Changing the side chains of a nanobody against a DUF2769 protein

The target was a DUF2769 domain-containing protein from Methanomicrobiales.

Target sequence: MDKFTEMREKMDKMPAEEKEQAMIKNRSMCICGECPTYSSCMKEKDELLYCLNGKSVCPAVMKGCICPTCPVTGMMGLGKAYYCARGSEQELRGK

Starting nanobody binder, numbered sequentially: QVQLQESGGGLVQAGGSLRLSCAASGTILSLNIVGWYRQAPGKEREFVATIRRNGETFYADSVKGRFTISRDNAKNTVYLQMNSLKPEDTAVYYCAVADVSPGDDPDGNVYWGQGTQVTVSS

All structures and outcomes described here were computed, and none was measured in an experiment.

Round 1 changed two residues in the binder's CDR3 loop, A98Q/P106V. Ala98 lay against the target's Ile66 and Thr69, while Pro106 rested on the target's Tyr82 and hydrogen bonded to it through the backbone. With this pair, the binder was predicted to hold the target far less firmly. No reliable complex emerged, so neither change could be singled out, and both were dropped.

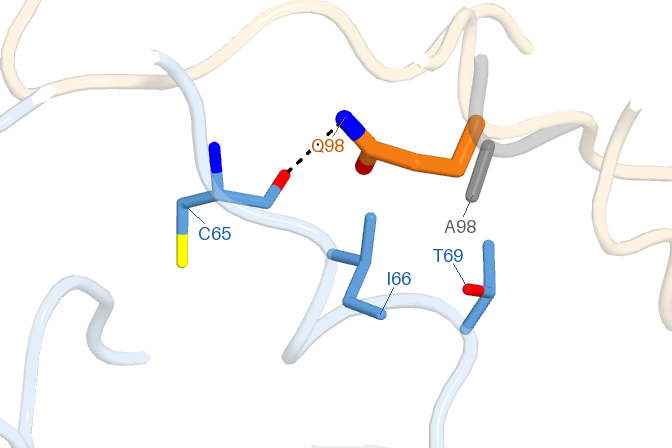
A98Q beside the target's Cys65, Ile66 and Thr69, with the old side chain gray, the new one orange and target residues blue. These views use one predicted model apiece and draw its polar contacts as dashes; some don't hold up in repeat predictions, and the text doesn't count them.

Round 2 tried A98T alone, at the same site against the target's Ile66 and Thr69. The predicted interaction suffered. Threonine kept both neighbors, but the binder's Arg53 lost its salt bridge to the target's Glu34, and its Pro102 left the target's Pro36. The branched side chain may have nudged the loops apart from the target. Alanine was retained.

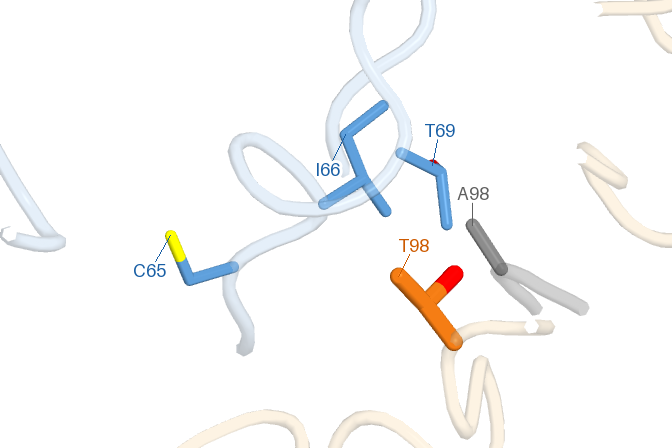
A98T near the target's Cys65, Ile66 and Thr69.

Round 3 made the change A96I in CDR3, where alanine only grazed the target's Thr69. The computed outcome for binding was an improvement. Isoleucine reached the target's Pro68 and Thr69, probably filling space that a methyl group had left empty. The binder's Ile33, Pro102 and Asn109 also gained contacts with the target's Thr69, Lys63 and Cys65, respectively. This variant became the working design.

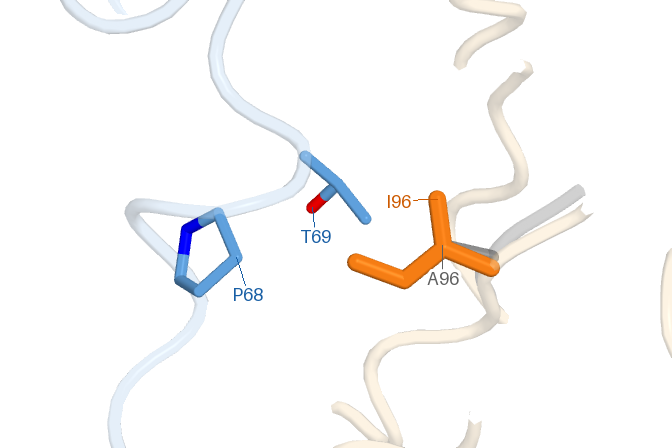
A96I with the target's Pro68 and Thr69.

Round 4 introduced N109I in CDR3. Asn109 sat against the target's Gly64 and hydrogen bonded to the backbone of its Cys65. The substitution reduced predicted affinity and was discarded. Isoleucine touched the target's Pro36, Gly64 and Cys65, but its side chain could form no hydrogen bond, and the binder's Pro102 and Gly103 lost their contacts. Extra nonpolar surface was apparently a poor exchange for a polar anchor.

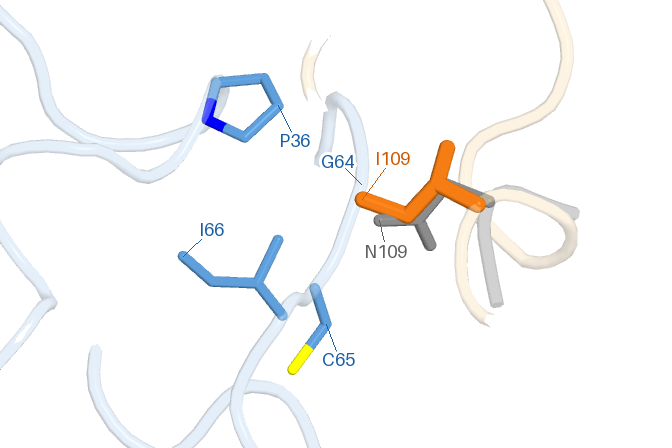
N109I among the target's Pro36, Gly64, Cys65 and Ile66.

Round 5 turned to CDR2 with F58M, replacing a ring that lay against the target's Met29 and Pro71. The modelled binder held the target much less firmly, so Phe58 stayed. Methionine reached the same partners, but despite new contacts elsewhere, the binder's Ile33 and Thr50 both lost hold of the target's Thr69. A flat, rigid ring may have seated this face better than a flexible chain.

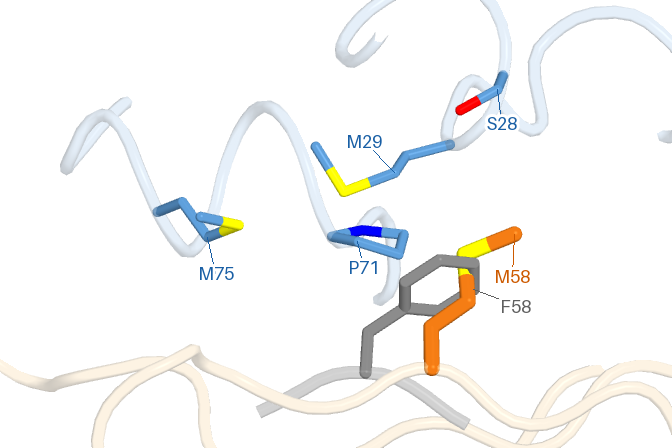
F58M near the target's Ser28, Met29, Pro71 and Met75.

Round 6 tested T50D in CDR2. Thr50 hydrogen bonded to the backbone of the target's Thr69 and touched its Pro71. The predicted interaction weakened, and the change was dropped. Aspartate lost the bond and scarcely reached Pro71, although the binder's Tyr37 gained bonds to the target backbone nearby. A carboxylate was probably unsuitable because it could not donate a hydrogen bond as the hydroxyl could.

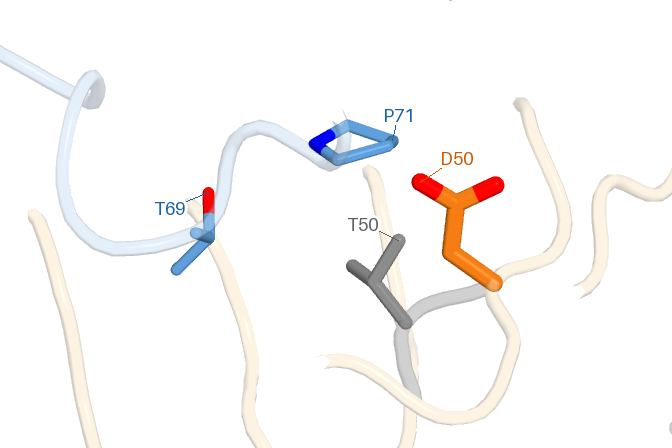
T50D beside the target's Thr69 and Pro71.

Round 7 combined F58L/P102V. Phe58 contacted the target's Met29 and Pro71, and Pro102, in CDR3, contacted its Pro36 and Lys63. The computed outcome was a steep decline, and neither change was kept. Leucine retained both partners, whereas valine retained only Lys63. The binder's Ile33 and Thr50 again let go of the target's Thr69, as in round 5, suggesting that removing the ring contributed.

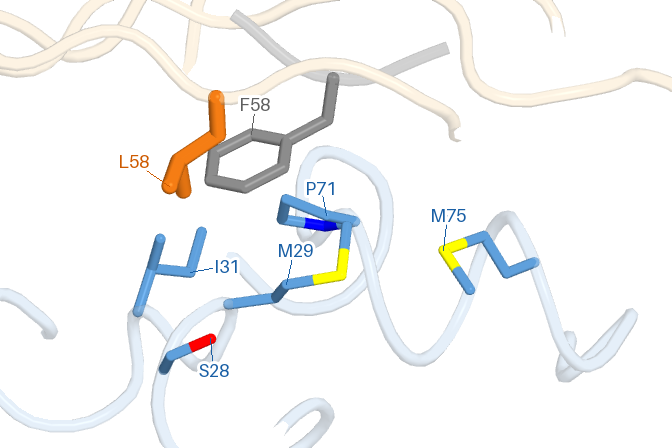
F58L near the target's Ser28, Met29, Ile31, Pro71 and Met75.

Round 8 paired A98T/G103R in CDR3. Ala98 touched the target's Ile66 and Thr69, and Gly103 shared a backbone hydrogen bond with its Lys63. The substitutions enhanced predicted affinity and entered the working design. Thr98 added contact with the target's Pro68 and a hydrogen bond to its Thr69, while Arg103 preserved the backbone bond. Because A98T had fared worse in round 2, any benefit from threonine probably depended on Ile96, Arg103 or both.

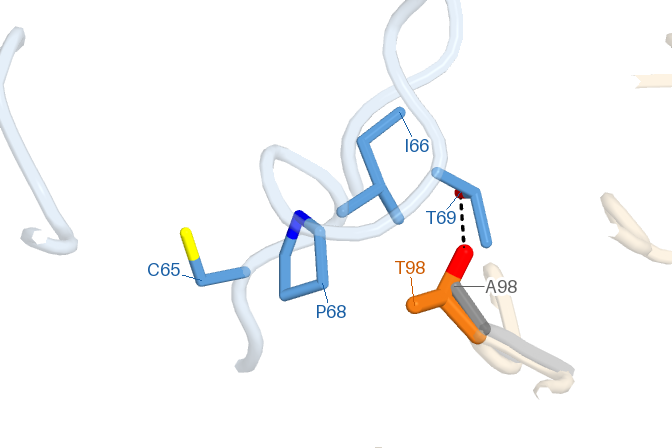
A98T with the target's Cys65, Ile66, Pro68 and Thr69.

Round 9 tried G35W/R103K. Gly35, in CDR1, lay just within reach of the target's Thr69, and Arg103 made the backbone bond to its Lys63. With these changes, the binder was expected to hold the target far less firmly, and both were dropped. Lysine kept the bond, and tryptophan met the target's Ile31, Thr69 and Pro71. However, the binder shifted, and its Tyr37 lost a hydrogen bond to the backbone of the target's Pro68. The indole was probably too bulky for the original fit.

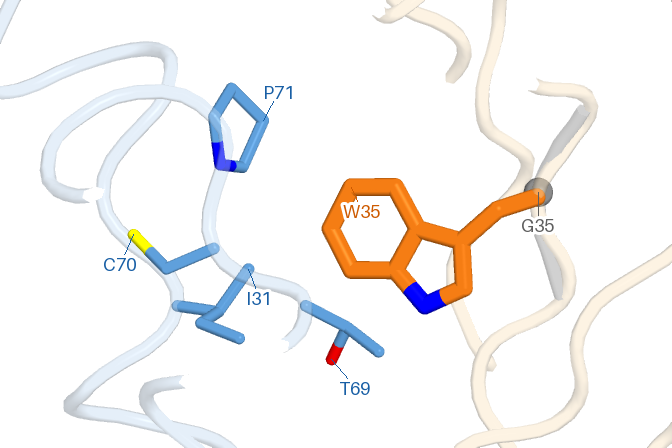
G35W near the target's Ile31, Thr69, Cys70 and Pro71, with the old binder superimposed on the new pose.

Round 10 made the change V100P in CDR3, where valine brushed the target's Glu34, Pro36 and Ile66. The predicted interaction was essentially unaffected. Proline made the same faint contacts, suggesting that little depended on this side chain. The working design kept valine.

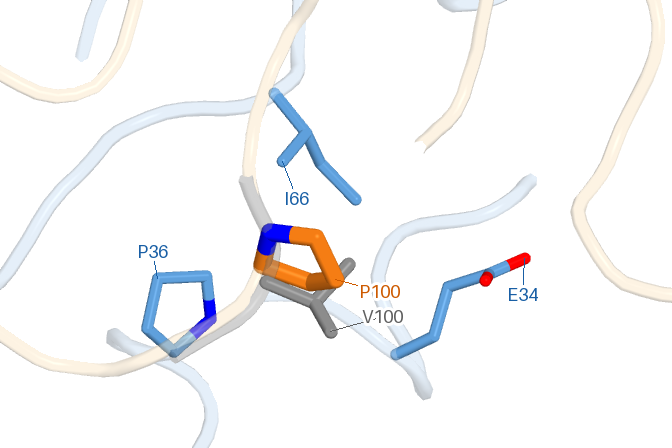
V100P near the target's Glu34, Pro36 and Ile66.

Round 11 introduced P102Y/N109Y. Pro102 rested on the target's Pro36 and Lys63, while Asn109 touched its Gly64 and bonded to its Cys65 backbone. Computed binding declined sharply, and the pair was discarded. Tyr102 found no lasting partner. Tyr109 bonded to the Lys63 backbone instead of Cys65, and the binder's Arg103 lost its own bond to Lys63. The large rings may have disrupted the pairing of the two loops.

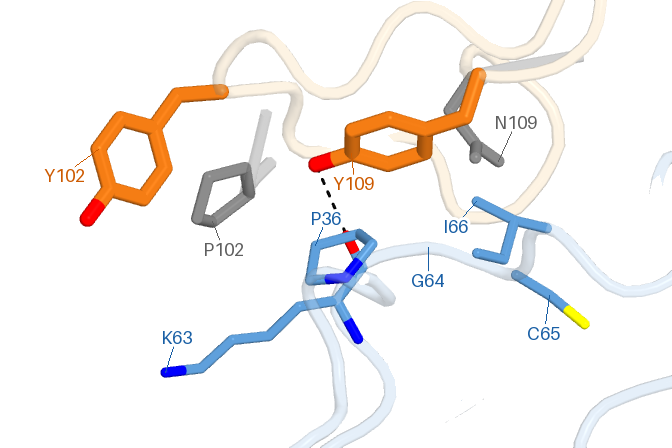
N109Y and P102Y near the target's Pro36, Lys63, Gly64, Cys65 and Ile66.

Round 12 tested T98A/S101N in CDR3. Thr98 contacted the target's Ile66, Pro68 and Thr69, hydrogen bonding to the last, while Ser101 skimmed its Pro36 and Lys63. The substitutions lowered predicted affinity and were not kept. Asn101 remained as peripheral as serine, but alanine gave up Pro68 and the hydrogen bond. Those losses were the likelier cause, although the pair did not isolate them.

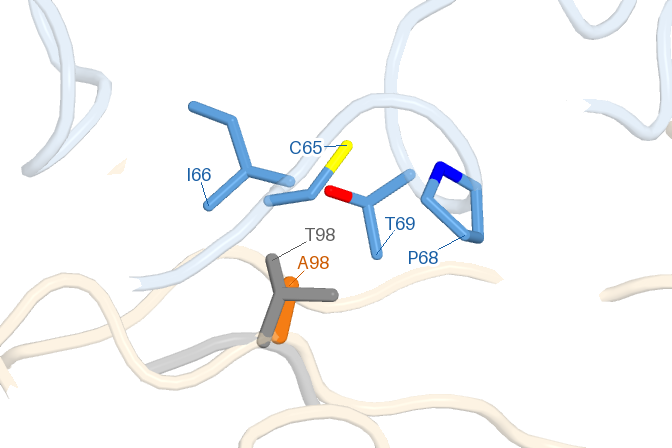
T98A beside the target's Cys65, Ile66, Pro68 and Thr69.

Round 13 tried S101T, again altering the serine at the edge of the target's Pro36 and Lys63. The modelled binder held the target about as firmly as before. Threonine also made only glancing contact, and a new contact between the binder's Phe58 and the target's Met75 brought no evident benefit. Serine stayed.

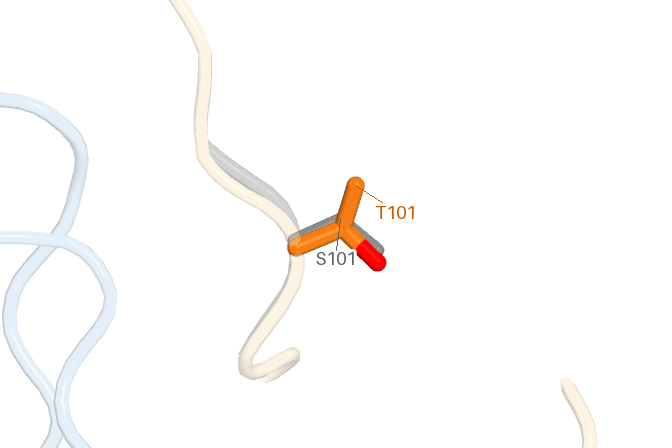
S101T, with no target residue close enough to be drawn.

Round 14 combined T98N/R103Y, replacing the binder residues that hydrogen bonded to the target's Thr69 and Lys63. The predicted interaction suffered greatly, and both changes were dropped. The complex could not be modelled with confidence, leaving no contacts to explain the result.

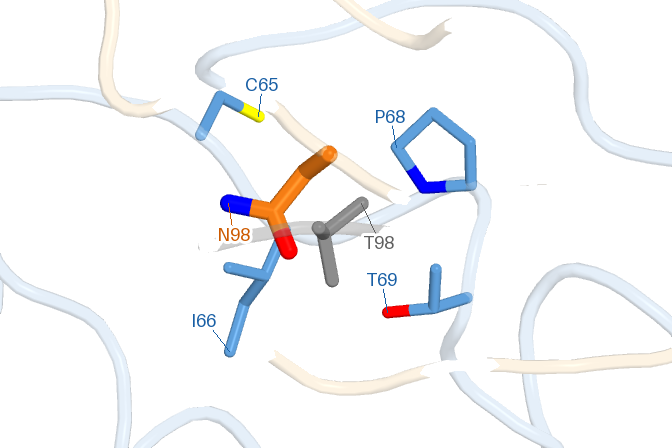
T98N near the target's Cys65, Ile66, Pro68 and Thr69.

Round 15 made the changes R53L/D99N. Arg53, in CDR2, formed a salt bridge with the target's Glu34, and Asp99, in CDR3, lightly touched its Pro36 and Ile66. The computed outcome was a large decline, so the pair was discarded. Neither new residue maintained contact, and the binder's Thr50 lost its bond to the target's Thr69. Removing the salt bridge was a plausible cause, though Asp99 may also have helped shape its loop.

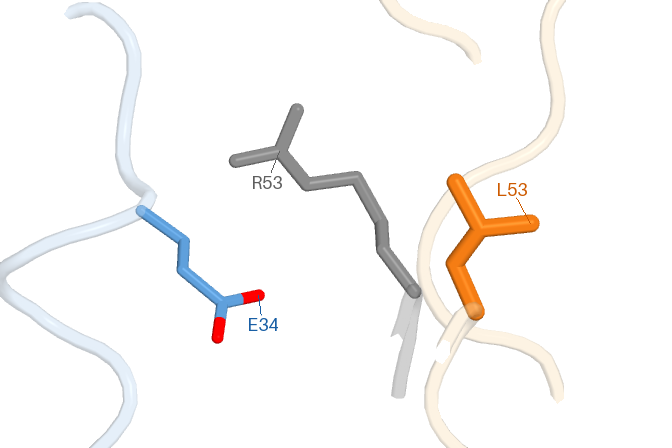
R53L and the target's Glu34.

Round 16 introduced T98D/P106F. Thr98 sat against the target's Ile66, Pro68 and Thr69, and Pro106 lay on its Met62 and Tyr82, with a backbone bond to the tyrosine. The substitutions greatly reduced predicted affinity and were dropped. Aspartate still hydrogen bonded to Thr69 but lost Pro68, while phenylalanine kept only its packing against Tyr82. Placing a charge among nonpolar neighbors and removing a rigid proline could each have been costly.

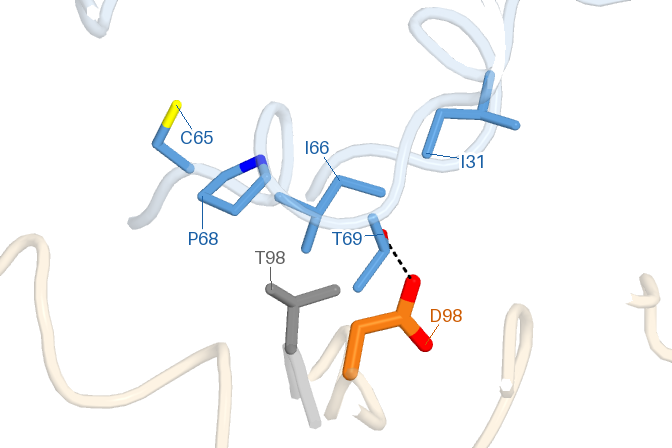
T98D near the target's Ile31, Cys65, Ile66, Pro68 and Thr69.

Round 17 tested P102E at the proline touching the target's Pro36 and Lys63. With this change, the binder was predicted to hold the target about as firmly. Glutamate lost Pro36 but formed a salt bridge with Lys63, and the two effects may have cancelled. Proline was retained.

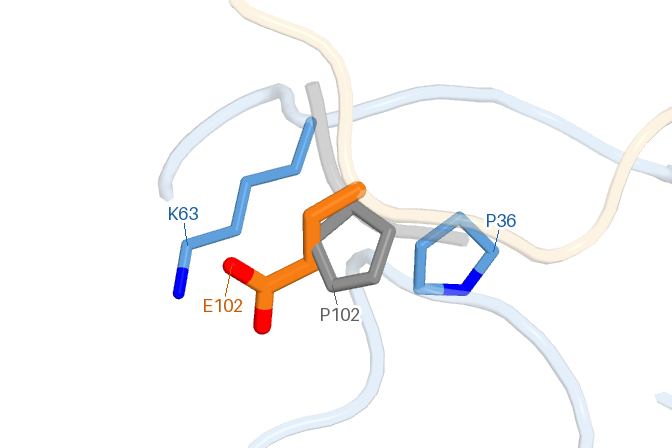
P102E with the target's Pro36 and Lys63.

Round 18 paired L31R/R52L. The binder's Leu31, in CDR1, had no consistent partner, while its Arg52, in CDR2, lay against the target's Ile31 and formed a salt bridge with its Glu34. The predicted interaction benefited, and both changes were kept. Arg31 made no lasting contact either, and the binder's Ile96 lost touch with the target's Pro68, but Leu52 met the target's Ile31 and Pro71. Leucine may have suited this nonpolar patch while Arg53 continued to pair with Glu34, although neither change was tested alone.

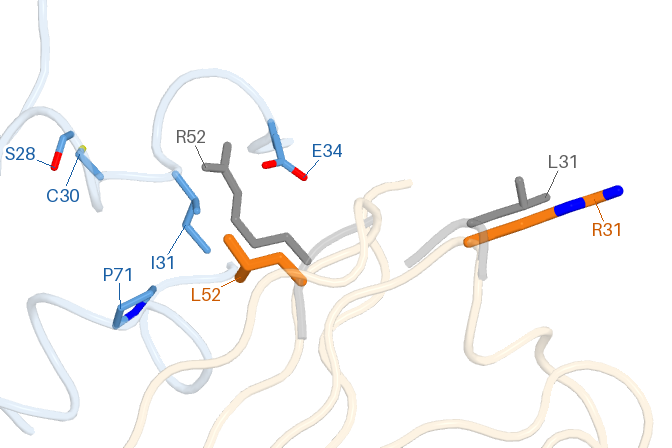
R52L and L31R near the target's Ser28, Cys30, Ile31, Glu34 and Pro71.

The best design overall carried L31R/R52L/A96I/A98T/G103R. It was predicted to bind far better than the starting nanobody, with a confidently modelled interface.

Final sequence: QVQLQESGGGLVQAGGSLRLSCAASGTILSRNIVGWYRQAPGKEREFVATILRNGETFYADSVKGRFTISRDNAKNTVYLQMNSLKPEDTAVYYCIVTDVSPRDDPDGNVYWGQGTQVTVSS

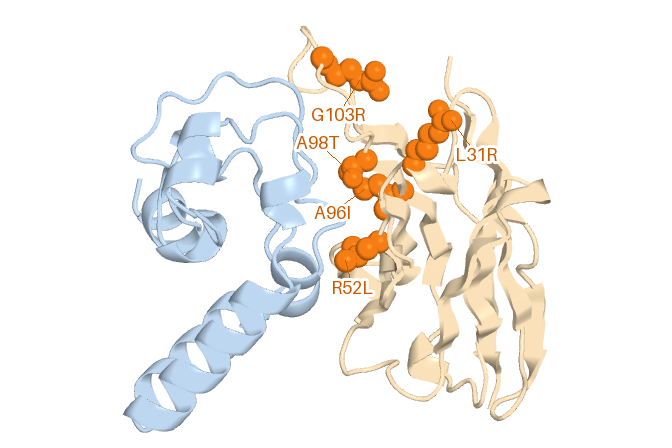
The final complex, with the target pale blue, the binder pale orange and the side chains that differ from the start as orange spheres.

Taken together, the predictions favored close, moderately sized side chains around the target's Ile66, Pro68 and Thr69. The binder supplied Ile33, Ile96 and, in the later designs, Thr98, with Tyr37 and Thr50 hydrogen bonding to the target backbone. The target's Met29, Ile31, Pro71 and Met75 suited nonpolar partners, notably an aromatic ring at binder position 58 and probably leucine at 52. Around this center, the favored designs kept a positive charge at 53 for the target's Glu34, a backbone bond from 103 to its Lys63, asparagine at 109 for its Cys65 and proline at 106 against its Tyr82.

Binder positions 100, 101 and 102 each tolerated a substitution without predicted gain. The predictions disfavored aspartate at 50, methionine at 58 and isoleucine at 109. Less certainly, because they came in pairs, they also disfavored bulk at 35, tyrosines at 102 and 109, and amide or acidic side chains at 98. New contacts seldom made up for disturbing the existing hydrogen bonds to the target's backbone.